Mutating a nanobody against an Lrp/AsnC ligand binding domain

A tryptophan on a helix marks the site studied here, on an Lrp/AsnC ligand binding domain-containing protein from Paracoccaceae. Acidic residues lie nearby, and the helix leads through a loop into a strand. Every structure and binding effect below is computed, not measured.

Target: MHCVFVQLRCEPGKTYDVADAIWEREIVSELYSTSGDYDLLMKIYVPDDADIGRFINEKLLDIPGISRSLTTLTFRAF

Starting nanobody: QVQLQESGGGLVQAGGSLRVSCAASGRTISDYLTAWFRQAPGKEREFLAAMAFTGKTKYGDSVRGRFTISRDYAKNSVDLQLDGLRPEDTAVYYCAAVDYVTSELIEGEFDYWGQGTQVTVSS

This is the structural model for those sequences.
Amino acid sequence: MHCVFVQLRCEPGKTYDVADAIWEREIVSELYSTSGDYDLLMKIYVPDDADIGRFINEKLLDIPGISRSLTTLTFRAF
Amino acid sequence: QVQLQESGGGLVQAGGSLRVSCAASGRTISDYLTAWFRQAPGKEREFLAAMAFTGKTKYGDSVRGRFTISRDYAKNSVDLQLDGLRPEDTAVYYCAAVDYVTSELIEGEFDYWGQGTQVTVSS
Repeated sequence: MHCVFVQLRCEPGKTYDVADAIWEREIVSELYSTSGDYDLLMKIYVPDDADIGRFINEKLLDIPGISRSLTTLTFRAF
Repeated sequence: QVQLQESGGGLVQAGGSLRVSCAASGRTISDYLTAWFRQAPGKEREFLAAMAFTGKTKYGDSVRGRFTISRDYAKNSVDLQLDGLRPEDTAVYYCAAVDYVTSELIEGEFDYWGQGTQVTVSS
């Protein structure tokens, strides 16, 4: 399993709807609301044999109300 | 930093109903993902129901249709209505919370726990 972080910018008024849709998809280890340029931060685990970009696209990026995303790969936990 | 205390357990006849309550102090309960679990003697804690801070709910398969989770903002509590009780529902009922949303609705994902309230269902 690879640990991946995804930040999401949501359309105005859509953050809770997006958060609920993410929860329904049952893929999130941790999901937070955040301040700044993005509205949500999520931690997910991707199978080692999966294409990370495809996994994220198929599992989450078709949710209505997402205007922007940023995926951060991790290499090592401290 | 939230503290949780369950209440409302007791003895009830099969087919009866009971309402258990999880009162929070120190913080507002609606800021958390809140869940109810139960543990019968010799068994692992079983997930029953959860409510996200948005109010969206999920239920465990064994209790779907019989148990209902709700929030009471005035009491700062999350309650579980137990209907159609059976002897196999006899357990200690626990309230739990964590300050993020997770798809892993298992004991190890929750940081804050109450002491539990005993529910006993007689034949």

Numbering is sequential along each chain, not by an antibody scheme. All mutations are in the binder, and each candidate is built on the running best.

We begin with A50V and K56E in CDR2. Ala50 rests on target Trp23, while Lys56 lies against target Asp20, Trp23 and Glu24, forming a salt bridge with Glu24. In silico, affinity falls far below that of the starting design. No reliable pose emerges. Glutamate may be repelled by the acidic helix, or valine may crowd the tryptophan.

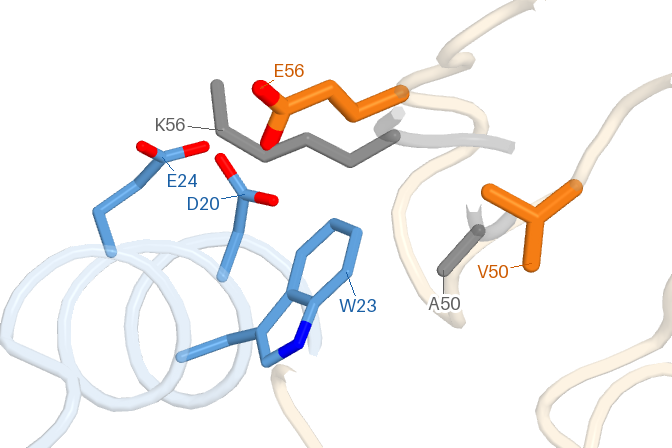
K56E and A50V near target Asp20, Trp23 and Glu24, with old side chains gray, new ones orange and target residues blue. Here and below, any dashes link polar atoms that lie close in one sampled model; a bond that most other predictions lack is treated as absent in the text.

The next candidate carries T57L and T102E. Thr57 only grazes target Trp23. Thr102, in CDR3, hydrogen-bonds to Trp23 through its own backbone and also to the backbone of target Ser29. The complex is predicted to be much looser. Its pose is uncertain, but a longer, charged glutamate may fit poorly where threonine meets the target backbone.

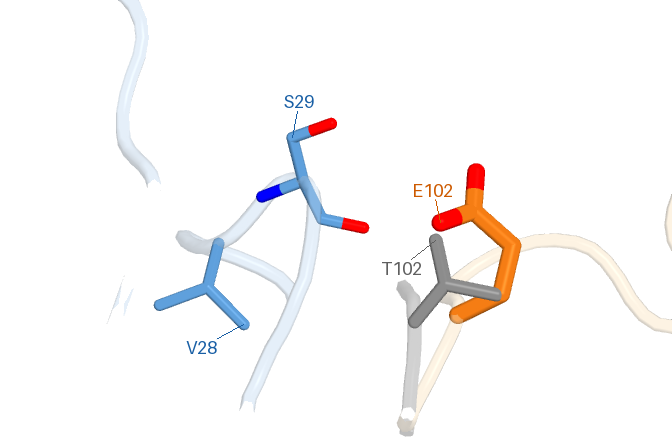
T102E near target Val28 and Ser29.

T54Y replaces a CDR2 threonine that touches target Tyr16 and Asp20 and hydrogen-bonds to Asp20. Should it be made, recognition is expected to deteriorate. There is no dependable pose, though tyrosine's hydroxyl, at the far end of a ring, probably cannot reproduce that close bond.

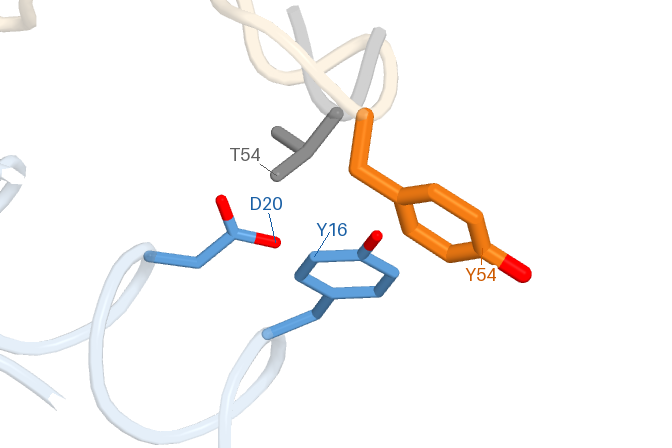
T54Y near target Tyr16 and Asp20.

Now consider A52M with E104D. Ala52 sits on target Trp23, and Glu104 brushes target Val28. Computed affinity improves, and this pair becomes the running best. Met52 reaches target Ala19 as well as Trp23, while Asp104 makes no lasting contact. Flexible, nonpolar methionine plausibly fills space along the helix, although neither mutation is tested alone.

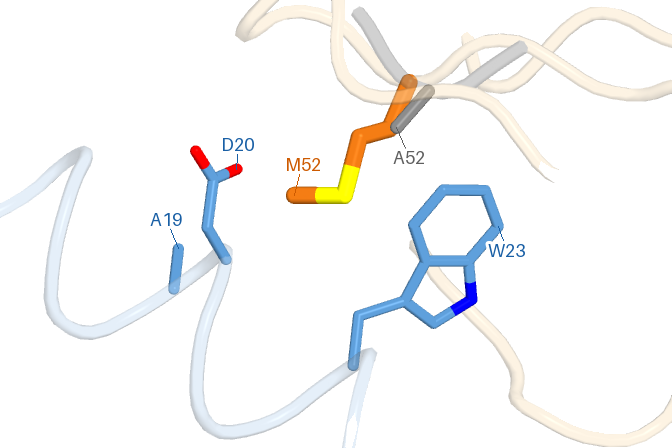
A52M near target Ala19, Asp20 and Trp23.

K56N and V101A follow. Lys56 supplies the salt bridge to target Glu24. Val101 nestles against target Trp23 and Leu31, with a backbone-to-backbone hydrogen bond to Leu31. The modelled complex is far looser than with the running best. No trustworthy pose results; losing the charge, the nonpolar bulk or both could be responsible.

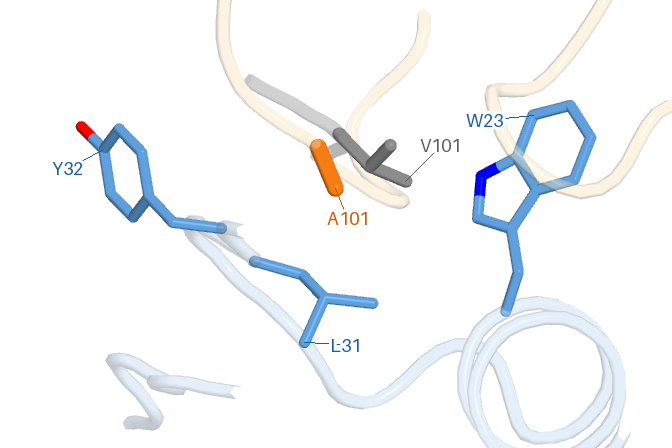
V101A near target Trp23, Leu31 and Tyr32, overlaid on the earlier design's pose.

S103N alters a CDR3 serine that lies against target Glu26 and Val28 and hydrogen-bonds to the backbone of Ile27 and Val28. With this mutation, recognition is predicted to improve, so it is carried forward. Asn103 keeps those bonds and adds others to target Glu26 and the backbone of Trp23. Its amide, both donor and acceptor, apparently reaches partners that serine cannot.

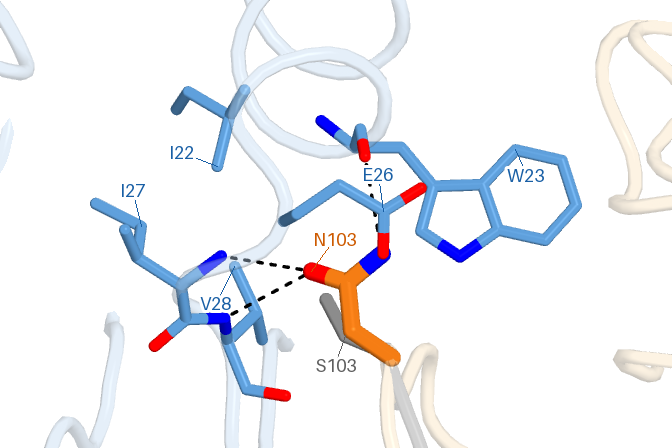
S103N near target Ile22, Trp23, Glu26, Ile27 and Val28.

Another candidate combines M52Y and F53H. Met52 covers target Ala19 and Trp23, and Phe53 leans on target Tyr16. In silico, affinity declines sharply. With no settled pose, we can only infer that tyrosine is too bulky at 52 or that polar histidine is a poorer partner for Tyr16.

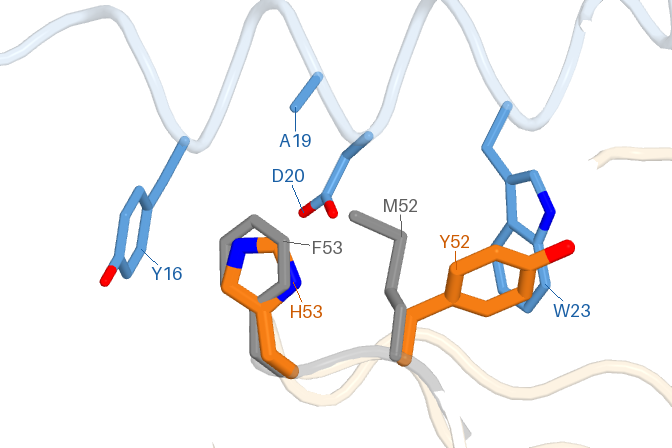
F53H and M52Y near target Tyr16, Ala19, Asp20 and Trp23, overlaid on the earlier design's pose.

A50V returns with K56H, again changing the alanine on target Trp23 and the lysine paired with target Glu24. The predicted complex is much looser, and its pose is unresolved. Histidine is shorter than lysine and mostly neutral. All three replacements of Lys56 give up its positive charge, suggesting that the charge matters, but each comes with a second mutation.

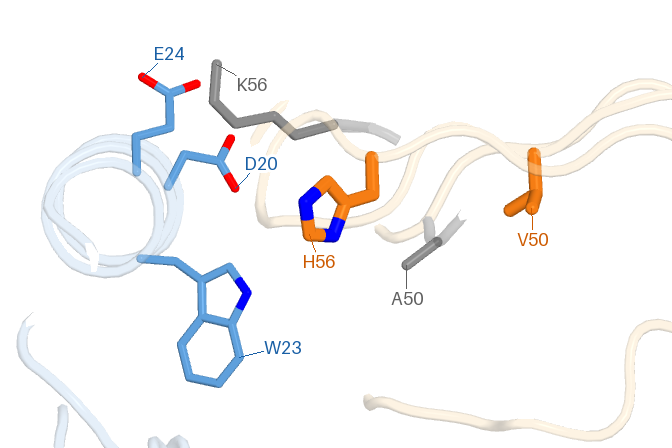
K56H and A50V near target Asp20, Trp23 and Glu24.

Next come K58Y and V101L. Lys58 lies on target Trp23 and forms a salt bridge with target Glu26, while Val101 contacts target Trp23 and Leu31. Should both be made, recognition is expected to deteriorate greatly. The pose cannot be trusted, but tyrosine cannot form a salt bridge, and leucine may alter the fit.

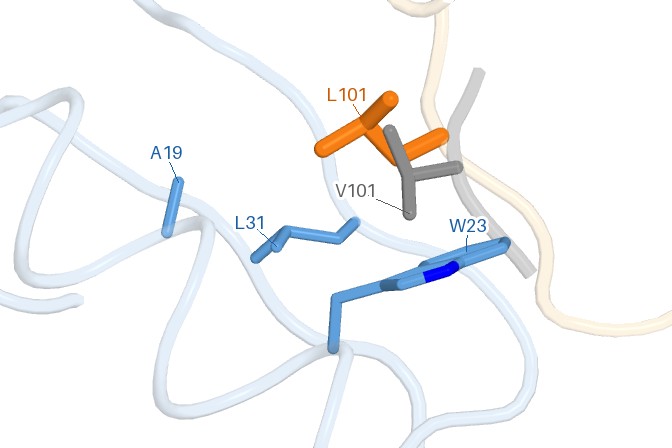
V101L near target Ala19, Trp23 and Leu31.

D99E and E109R change two CDR3 residues at the rim, where Asp99 skims target Tyr32 and Glu109 skims target Ser29. Computed affinity rises, and both join the running best. Glu99 has no steady contact, whereas Arg109 hydrogen-bonds to the side chain and backbone of Ser29. These bonds, and perhaps a positive charge near an acidic surface, make arginine the likelier contributor, though it is not isolated.

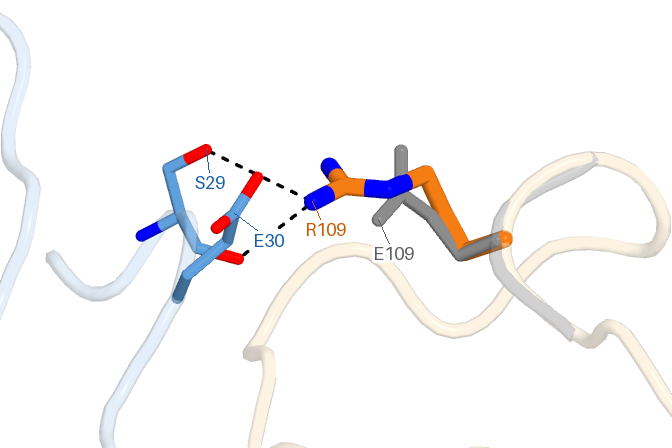
E109R near target Ser29 and Glu30.

N103S restores serine where asparagine bonds to target Glu26 and the backbone of Trp23, Ile27 and Val28. The complex is predicted to be looser than with the running best. Serine retains the Ile27 and Val28 bonds but loses the other two. The position has now been tested alone in both directions, supporting the value of the amide's extra bonds.

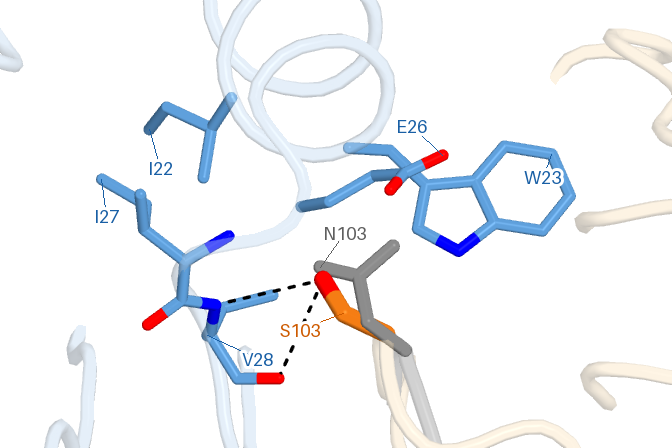
N103S near target Ile22, Trp23, Glu26, Ile27 and Val28.

Y100H is paired with V101L. Tyr100 rests against target Glu30 and Tyr32, and Val101 against target Trp23 and Leu31. With these mutations, modelled recognition deteriorates. Yet both positions keep their partners, His100 adds a hydrogen bond to Tyr32, and binder Met52 also touches target Asp20. The contacts do not explain the decline.

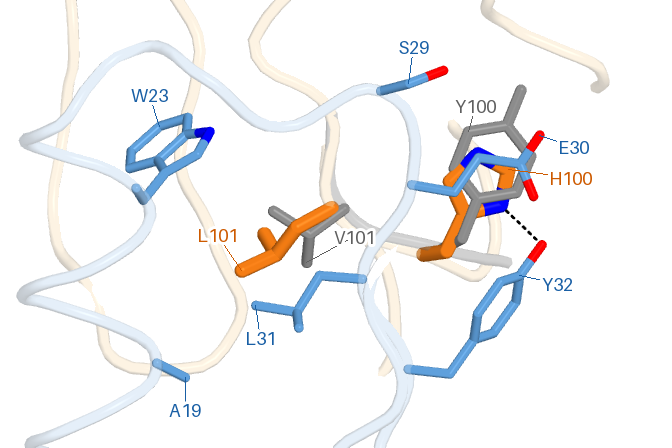
V101L and Y100H near target Ala19, Trp23, Ser29, Glu30, Leu31 and Tyr32.

T57V and D104F replace residues that scarcely reach target Trp23 and Val28, respectively. In silico, affinity drops steeply. No credible pose is found, and such faint contacts offer no explanation. These residues may help shape the binder's own loops.

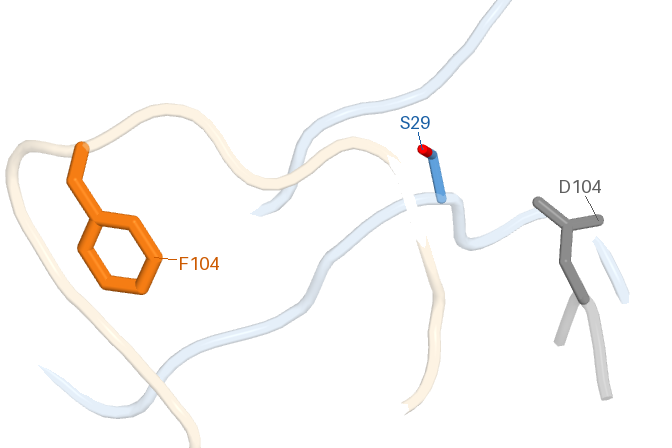
D104F near target Ser29, overlaid on the earlier design's pose.

Y100N and D104E change the tyrosine on target Glu30 and Tyr32 and the aspartate at the edge of target Val28. The predicted complex is far looser. Asn100 touches only Tyr32. Glu104 gains a hydrogen bond to target Ser29, but binder Arg109 loses its bond to that residue's backbone, and binder Asn103 loses its bond to target Glu26. Removing the ring may cost packing, and Glu104 may compete with Arg109.

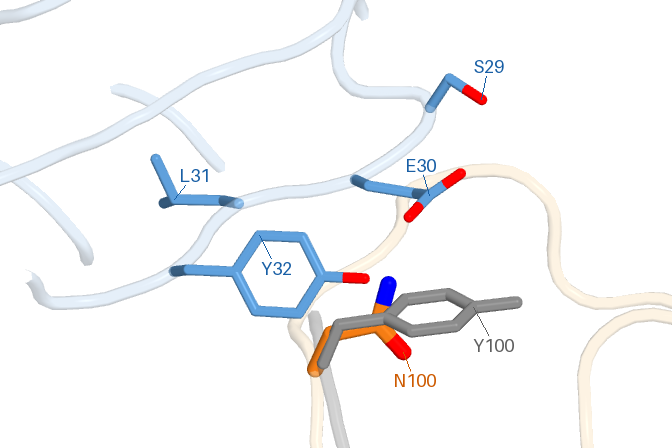
Y100N near target Ser29, Glu30, Leu31 and Tyr32.

M52L and Y100H replace the methionine on target Ala19 and Trp23 and the tyrosine on target Glu30 and Tyr32. Should they be made, recognition is expected to worsen greatly. Leu52 touches target Asp20 and Trp23 but misses Ala19, His100 keeps its partners, and binder Asn103 loses its bond to target Glu26. Branched leucine may fit the helix less well, and histidine offers a smaller ring than tyrosine.

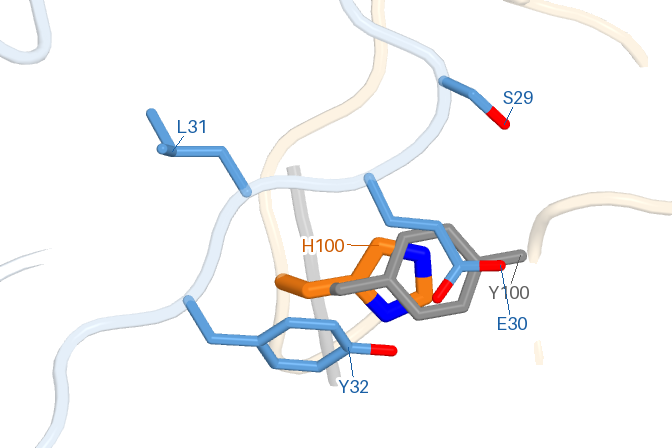
Y100H near target Ser29, Glu30, Leu31 and Tyr32.

K58N changes only the lysine that lies on target Trp23 and pairs with target Glu26. Computed affinity declines relative to the running best. Asn58 still touches Trp23, but the salt bridge disappears, as does binder Asn103's bond to Glu26. The lysine may hold this glutamate where the asparagine at 103 can reach it.

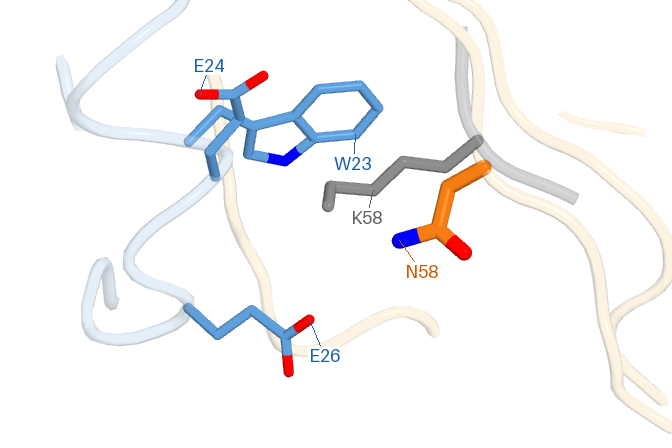
K58N near target Trp23, Glu24 and Glu26.

The overall best carries A52M, D99E, S103N, E104D and E109R. It is predicted to bind far better than the starting nanobody, with a confidently modelled interface.

Final nanobody: QVQLQESGGGLVQAGGSLRVSCAASGRTISDYLTAWFRQAPGKEREFLAAMMFTGKTKYGDSVRGRFTISRDYAKNSVDLQLDGLRPEDTAVYYCAAVEYVTNDLIEGRFDYWGQGTQVTVSS

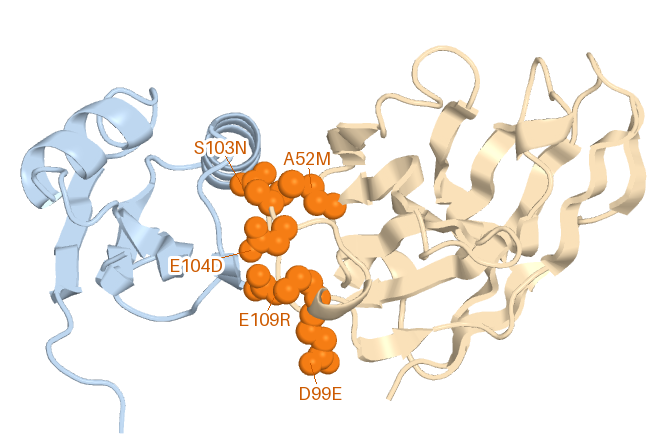
The final complex, with the target pale blue, the binder pale orange and side chains that differ from the start as orange spheres.

The predictions favor a binder that surrounds target Trp23 with nonpolar side chains: Leu33, a small Ala50, a flexible Met52 and Val101. Along the helix, they favor binder Phe53 against target Tyr16, a short hydrogen-bonding Thr54 at target Asp20, and positive Lys56 and Lys58 opposite target Glu24 and Glu26. At the loop and strand, they favor compact polar Thr102 and Asn103 bonding to the target backbone, Arg109 reaching target Ser29, and a large aromatic Tyr100 over target Glu30 and Tyr32.

The evidence is clearest at binder positions 54, 58 and 103, which are tested alone. Elsewhere it rests on paired mutations or, for Leu33, on contacts only. The predictions argue against removing either lysine's charge, putting tyrosine at 52 or 54, shrinking Tyr100, resizing Val101, placing an acid at 102, or assuming that lightly contacting positions such as 57 and 104 can take any side chain.